Scientist: The target is a bacterial restriction endonuclease type IV Mrr domain-containing protein, possibly just one domain of it: MRSSQEIKLHDTIIATLKNLYTNRGAVSVATINDKIPPAFDGVGVDLIIKSQFKMIFKVETESTVTEGSAIHWKQISEKAGLFYLLVPEPLKTEASAIIKQLAIPKIIVSTYRIVDNKLRFGNLP

The starting design is an 89-residue minibinder: MKKFTKEELKELAIKIIERYFEKIGESDKPEELELKRKLIEKVLEIISRKLKKSGPLEKLREYLHAAAYELGIDIDFSEVIDEVEKEVN

This is the structural model for those sequences.
């Protein structure tokens, strides 16, 4: 279960990604925090970005990089074309190990960290 | 925002891939040379399919990531793309 600080970070990352891809000219960016959250076959996702490709995002925080969460990663990966899993940079290896253990195909592990009070991302388009 | 023709974007995609492999060091292994060749082939196919006439360099961010992912390789092109973007703008 996310702490209050993790909830705020989760929502800040989502807003930052929405701004980034909107500024790059994405056709649409739908987030779980919108009035009408994106629908994805009964599985919760944090963003759906329609640009050159349809990109599905799930943002994990420190307490949610777990095998329990990975059940949902697998469900998303079975239906998504491009699925980006964002994890805290220090937990990239742990996330990758869980993905390998559960044989989850077609998932892109991306990272975020805070450097000088700014979000920095790795392995995103 | 500067727009490039389809052929220009294909040339830039090749440049980005070549520069990436130069940065990580050349490999004499046939497997690594074959991987580079397959990556180039894949991104050129994606550009041909997704781009009608022209577009900004920014589109290569998605095309290159998609190409690498379709081949099952985990490459972050961001640094090289940023360098090439500075050279052409």
């Amino acid at each position: 279960m996310r702490s209050s600080q993790e909830i705020k970070l989760h929502d800040t990352i989502i807003a930052t990604l929405k701004n980034l891809y909107t500024n790059r000219g994405a056709v649409s960016v739908a987030t779980i925090n919108d009035k009408i959250p994106p629908a994805f076959d009964g599985v919760g996702v944090d963003l759906i970005i329609k640009s050159q490709f349809k990109m599905i995002f799930k943002v994990e925080t420190e307490s949610t990089v777990t095998e329990g969460s990975a059940i949902h990663w697998k469900q998303i990966s079975e239906k998504a074309g491009l699925f980006y899993l964002l994890v805290p940079e220090p937990l990239k290896t742990e996330a990758s190990a869980i993905i390998k253990q559960l044989a989850i195909p077609k998932i892109i592990v991306s990272t975020y960290r805070i450097v000088d009070n700014k979000l920095r991302f790795g392995n995103l388009p | 925002m500067k727009k490039f023709t389809k052929e220009e974007l294909k040339e830039l995609a090749i440049k980005i891939i070549e520069r990436y492999f130069e940065k990580i060091g050349e490999s004499d292994k046939p497997e690594e040379l074959e991987l580079k060749r397959k990556l180039i082939e894949k991104v050129l196919e994606i550009i041909s399919r997704k781009l009608k006439k022209s577009g900004p360099l920014e589109k290569l961010r998605e095309y290159l990531h998609a190409a690498a992912y379709e081949l099952g390789i985990d490459i972050d092109f961001s640094e090289v793309i940023d360098e090439v973007e500075k050279e052409v703008n």

Where do they meet?

Colleague: Mainly along the binder's third helix. It faces the target's Ser51, Gln52 and Phe53 loop, strand residues including Met55, Leu82 and Ile108, and the tail from Asn123 to Pro125, with the target's Arg24 nearby. All structures and binding changes here are computed, not measured.

Scientist: Is Lys59 to Phe a neutral change as far as binding goes?

Colleague: No, it's predicted to be beneficial, and it becomes the running best. Either side chain on helix 3 rests against target Gln52, but binder Ile46 now also meets target Phe53. Better packing around this loop may explain the gain.

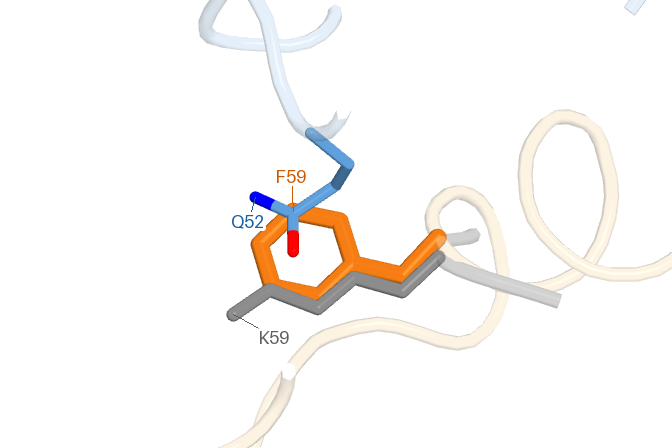
Lys59 to Phe beside target Gln52, with the old side chain gray, the new one orange and target residues blue. Dashes in these pictures mark polar contacts in a single prediction; only those that persist from model to model count as bonds in the text.

Scientist: Tell me whether Phe59 to His affects binding.

Colleague: It doesn't appear to in the predictions, so Phe stays. His keeps the packing on target Gln52 and adds a hydrogen bond to it, without evident benefit.

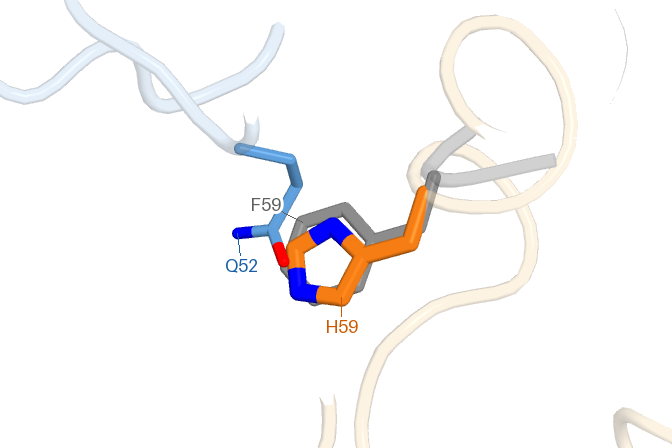
Phe59 to His beside target Gln52.

Scientist: Is the Asp74 to Lys variant better, worse, or the same as the running best?

Colleague: Worse, by prediction. Asp74, in the loop after helix 3, hydrogen-bonds to target Asn123, whereas Lys finds no lasting partner. The lost bond or the reversed charge could be responsible.

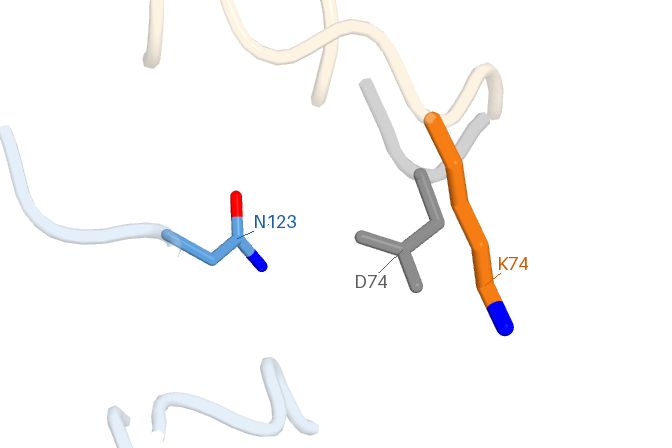
Asp74 to Lys near target Asn123.

Scientist: Should I expect Glu58 to Ser to boost binding?

Colleague: Yes, a boost is predicted, and Ser58 joins Phe59 in the running best. Both Glu and Ser touch target Arg24 from helix 3. Binder His65 meanwhile trades packing on target Leu124 for a hydrogen bond to the target's Asn123 backbone, so the benefit may be indirect.

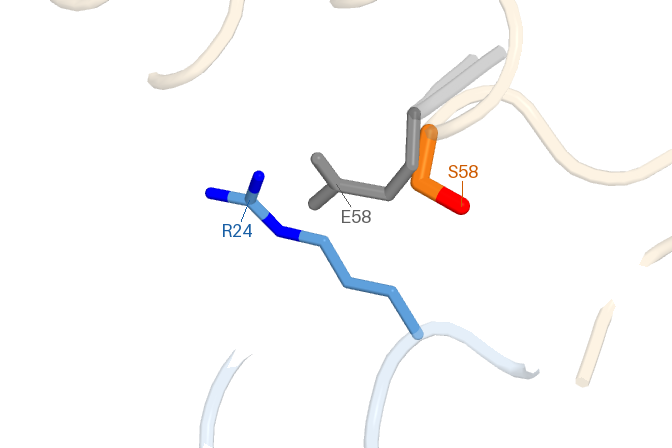
Glu58 to Ser beside target Arg24.

Scientist: Is Asp76 to Leu a neutral substitution?

Colleague: No, it's computed to be detrimental. This loop position still lies against target Asn123, but Leu's hydrocarbon side chain cannot hydrogen-bond to that residue's backbone. Binder His65 loses its backbone bond there too, suggesting that packing alone is a poor replacement.

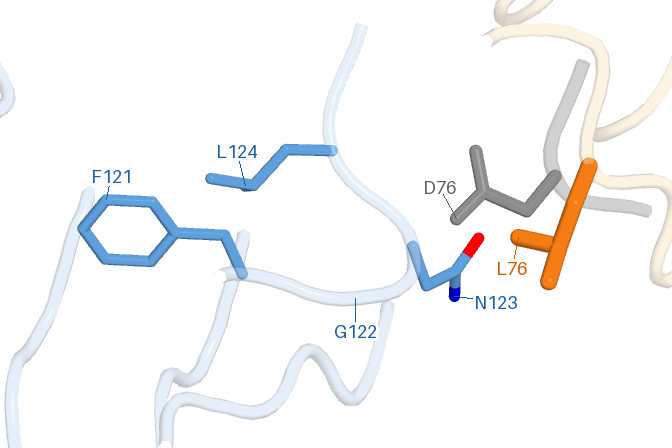
Asp76 to Leu with target Phe121, Gly122, Asn123 and Leu124.

Scientist: Tell me whether Glu32 to Tyr affects binding.

Colleague: No effect is predicted, and Glu stays. Neither side chain at this helix 2 position makes sustained contact with the target.

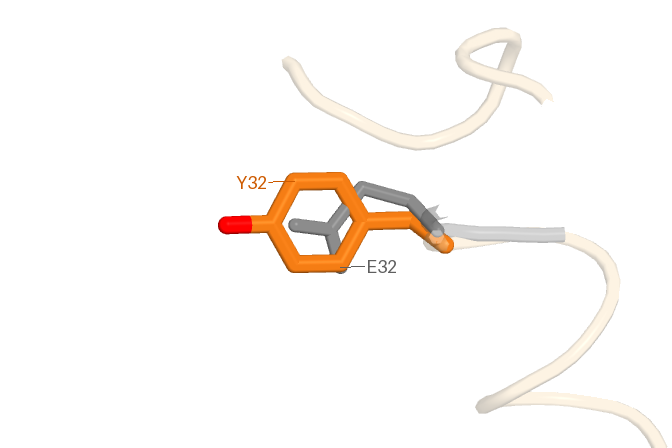
Glu32 to Tyr, with no target residue close enough to draw.

Scientist: Is Glu62 to Gln better, worse, or the same as the running best?

Colleague: It's predicted to be worse. From helix 3, Glu62 hydrogen-bonds to target Ser51 and the backbone of Gln52 and Phe53, while packing against Gln52, Phe53 and Met55. Gln keeps all this and also touches target Pro125, so the contacts don't explain the decline. Perhaps a charged carboxylate accepts those bonds more strongly than a neutral amide.

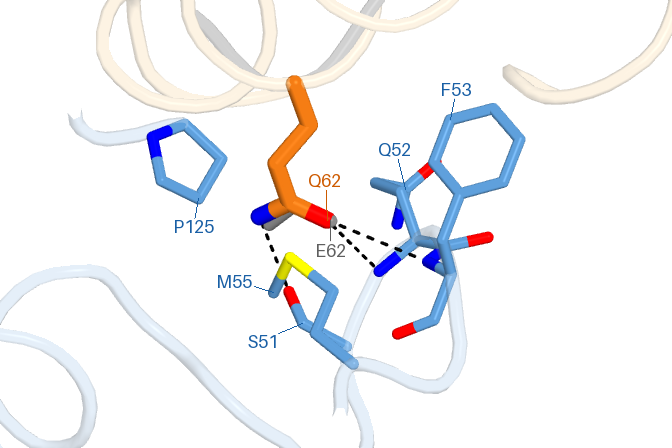
Glu62 to Gln with target Ser51, Gln52, Phe53, Met55 and Pro125.

Scientist: Should I expect Tyr63 to Ala to boost binding?

Colleague: No, expect a large decline. Tyr63, on helix 3, hydrogen-bonds to target Gln52 and lies against both Gln52 and Phe53. Ala reaches only Phe53, and binder Lys50 also loses its bond to the target's Gln52 backbone. A methyl group probably cannot replace Tyr's long ring and polar tip.

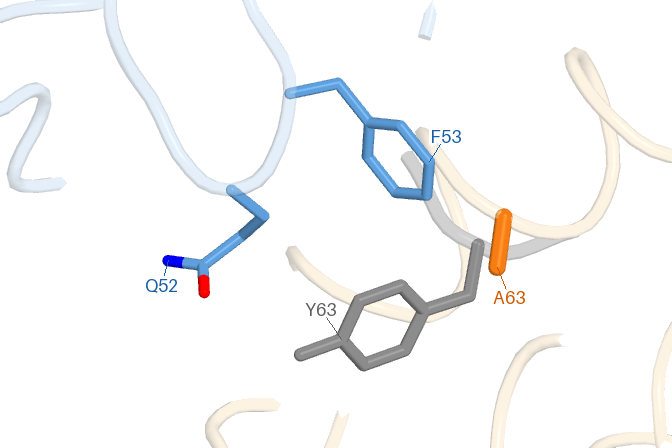
Tyr63 to Ala beside target Gln52 and Phe53.

Scientist: Is Glu62 to Ser neutral for binding?

Colleague: No, it's predicted to be strongly detrimental. Ser touches target Phe53 but seems too short to make any of Glu's hydrogen bonds to the loop. Binder His65 also loses its packing on target Tyr84 and Ile108.

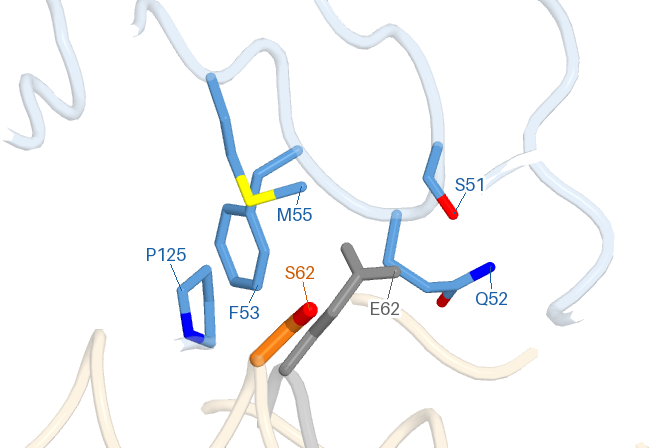
Glu62 to Ser with target Ser51, Gln52, Phe53, Met55 and Pro125.

Scientist: Tell me whether His65 to Leu affects binding.

Colleague: Predicted binding is about the same, so His stays. From helix 3, His hydrogen-bonds to target Tyr84 and Asn123 and contacts Ile108 and Pro125. Leu gives up those bonds but fits against Tyr84, Asn123 and Pro125, so nonpolar packing may compensate.

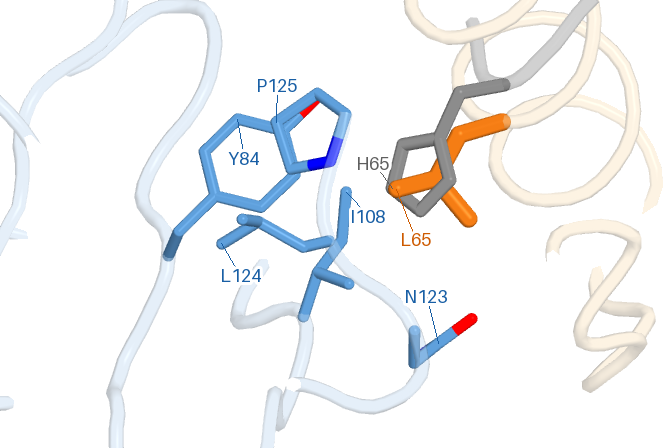
His65 to Leu with target Tyr84, Ile108, Asn123, Leu124 and Pro125.

Scientist: How does Glu62 to Leu compare with the running best?

Colleague: It's worse in the predictions. Leu leans on target Phe53 and Pro125 without hydrogen-bonding to the loop. New contacts, from binder Ala66 to target Leu82 and binder Tyr69 to the target's Gly81 backbone, may cushion the loss.

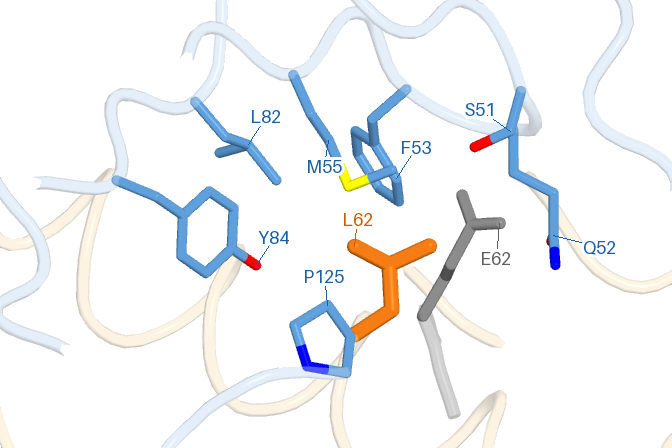
Glu62 to Leu with target Ser51, Gln52, Phe53, Met55, Leu82, Tyr84 and Pro125.

Scientist: Should I expect a boost from Glu62 to Ile?

Colleague: No, expect a steep decline. Ile keeps contact with target Phe53 and Met55 but forfeits the hydrogen bonds. Its branching near the backbone also suits a helix less well, which may be why it fares worse than Leu.

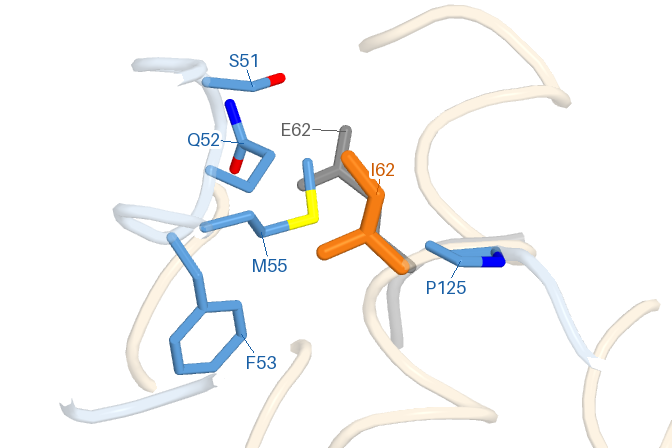
Glu62 to Ile with target Ser51, Gln52, Phe53, Met55 and Pro125.

Scientist: Is Ile46 to Thr a neutral change?

Colleague: Yes, neutral as modelled, and Ile is retained. Both branched side chains reach target Phe53 from helix 2, so a smaller, more polar residue seems sufficient.

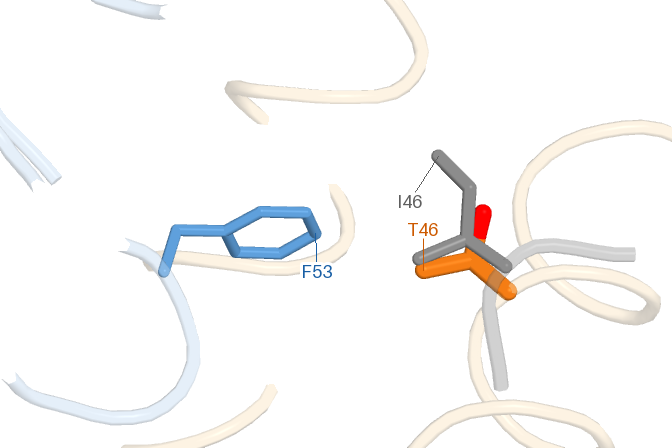
Ile46 to Thr beside target Phe53.

Scientist: Tell me whether Phe59 to Tyr affects binding.

Colleague: It isn't predicted to, so Phe remains. Either ring rests on target Gln52, although with Tyr, binder Glu62 parts from target Met55 and binder His65 loses its backbone bond to target Asn123. Since Phe, His and Tyr fare alike, a flat ring may be what counts.

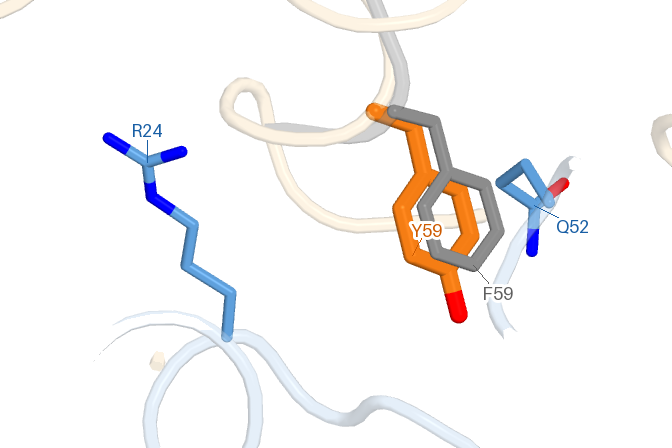
Phe59 to Tyr with target Arg24 and Gln52.

Scientist: Is Tyr63 to His better, worse, or the same as the running best?

Colleague: Far worse, by prediction. Tyr engages target Gln52 and Phe53, but the His variant cannot be placed reliably on the target, so its contacts are unknown. Apparently not just any ring will do here.

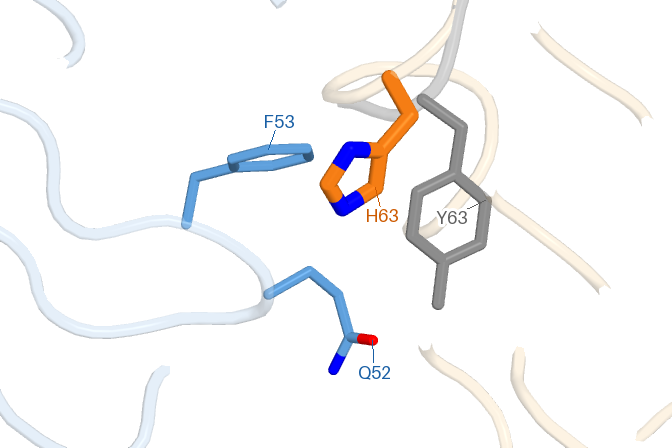
Tyr63 to His beside target Gln52 and Phe53, with the variant laid onto the earlier design's pose.

Scientist: Should I expect His65 to Gln to boost binding?

Colleague: No, expect no real change, so His is kept. Gln's amide also hydrogen-bonds to target Tyr84 and Asn123, and it sits against Tyr84 and Ile108, plausibly covering most of His's role.

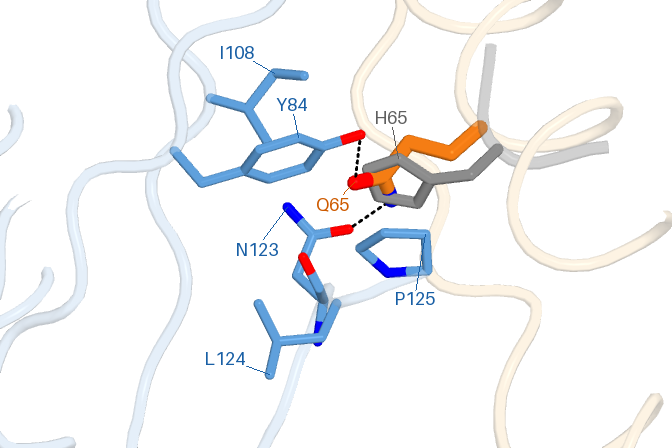
His65 to Gln with target Tyr84, Ile108, Asn123, Leu124 and Pro125.

Scientist: Is Arg61 to Lys neutral for binding?

Colleague: No, it's predicted to be beneficial, and this trial gives a new running best. Both side chains touch target Pro125 from helix 3, but Arg holds its positive charge close to target Arg24. Lys, though also positive, does not, which probably eases repulsion. Contacts shift elsewhere too: binder Ala66 meets target Leu82 and binder Tyr69 bonds to the target's Gly81 backbone, while binder Ser58 leaves target Arg24.

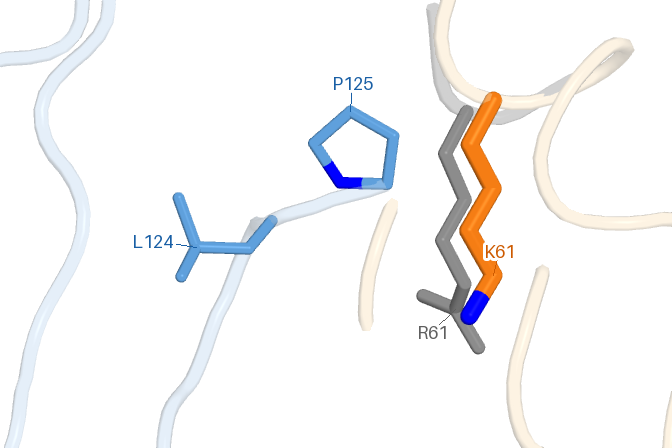
Arg61 to Lys near target Leu124 and Pro125, with the old binder laid onto the new pose.

Scientist: Which design is best overall?

Colleague: The one combining Lys59 to Phe, Glu58 to Ser and Arg61 to Lys: MKKFTKEELKELAIKIIERYFEKIGESDKPEELELKRKLIEKVLEIISRKLKKSGPLSFLKEYLHAAAYELGIDIDFSEVIDEVEKEVN

It is predicted to bind far better than the start, with a confidently modelled interface.

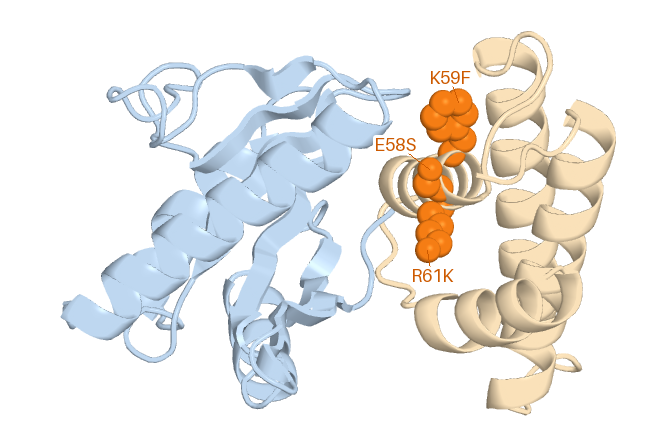
The whole final complex, with the target pale blue, the binder pale orange and side chains that differ from the start as orange spheres.

Scientist: What does this target want from a binder?

Colleague: Above all, the predictions favor holding the target's Ser51 to Phe53 loop with binder Glu62, a carboxylate that reaches its backbone, and Tyr63, a ring that both packs and hydrogen-bonds. Every replacement tried at either position does worse, even similar ones.

Nearby on the binder, they favor an aromatic ring at 59, Ser over Glu at 58, and Lys over Arg at 61, apparently keeping positive charge clear of target Arg24. Position 65 accepts His, Gln or Leu, and 46 accepts Ile or Thr. Binder Tyr69 lies against target Leu82, Lys106 and Ile108, though no trial tests its importance.

The predictions also favor keeping the binder's loop aspartates, avoiding Lys at 74 and Leu at 76. Their roles are less certain, since in the final complex Asp74 has no steady contact and Asp76 forms a salt bridge with target Lys92.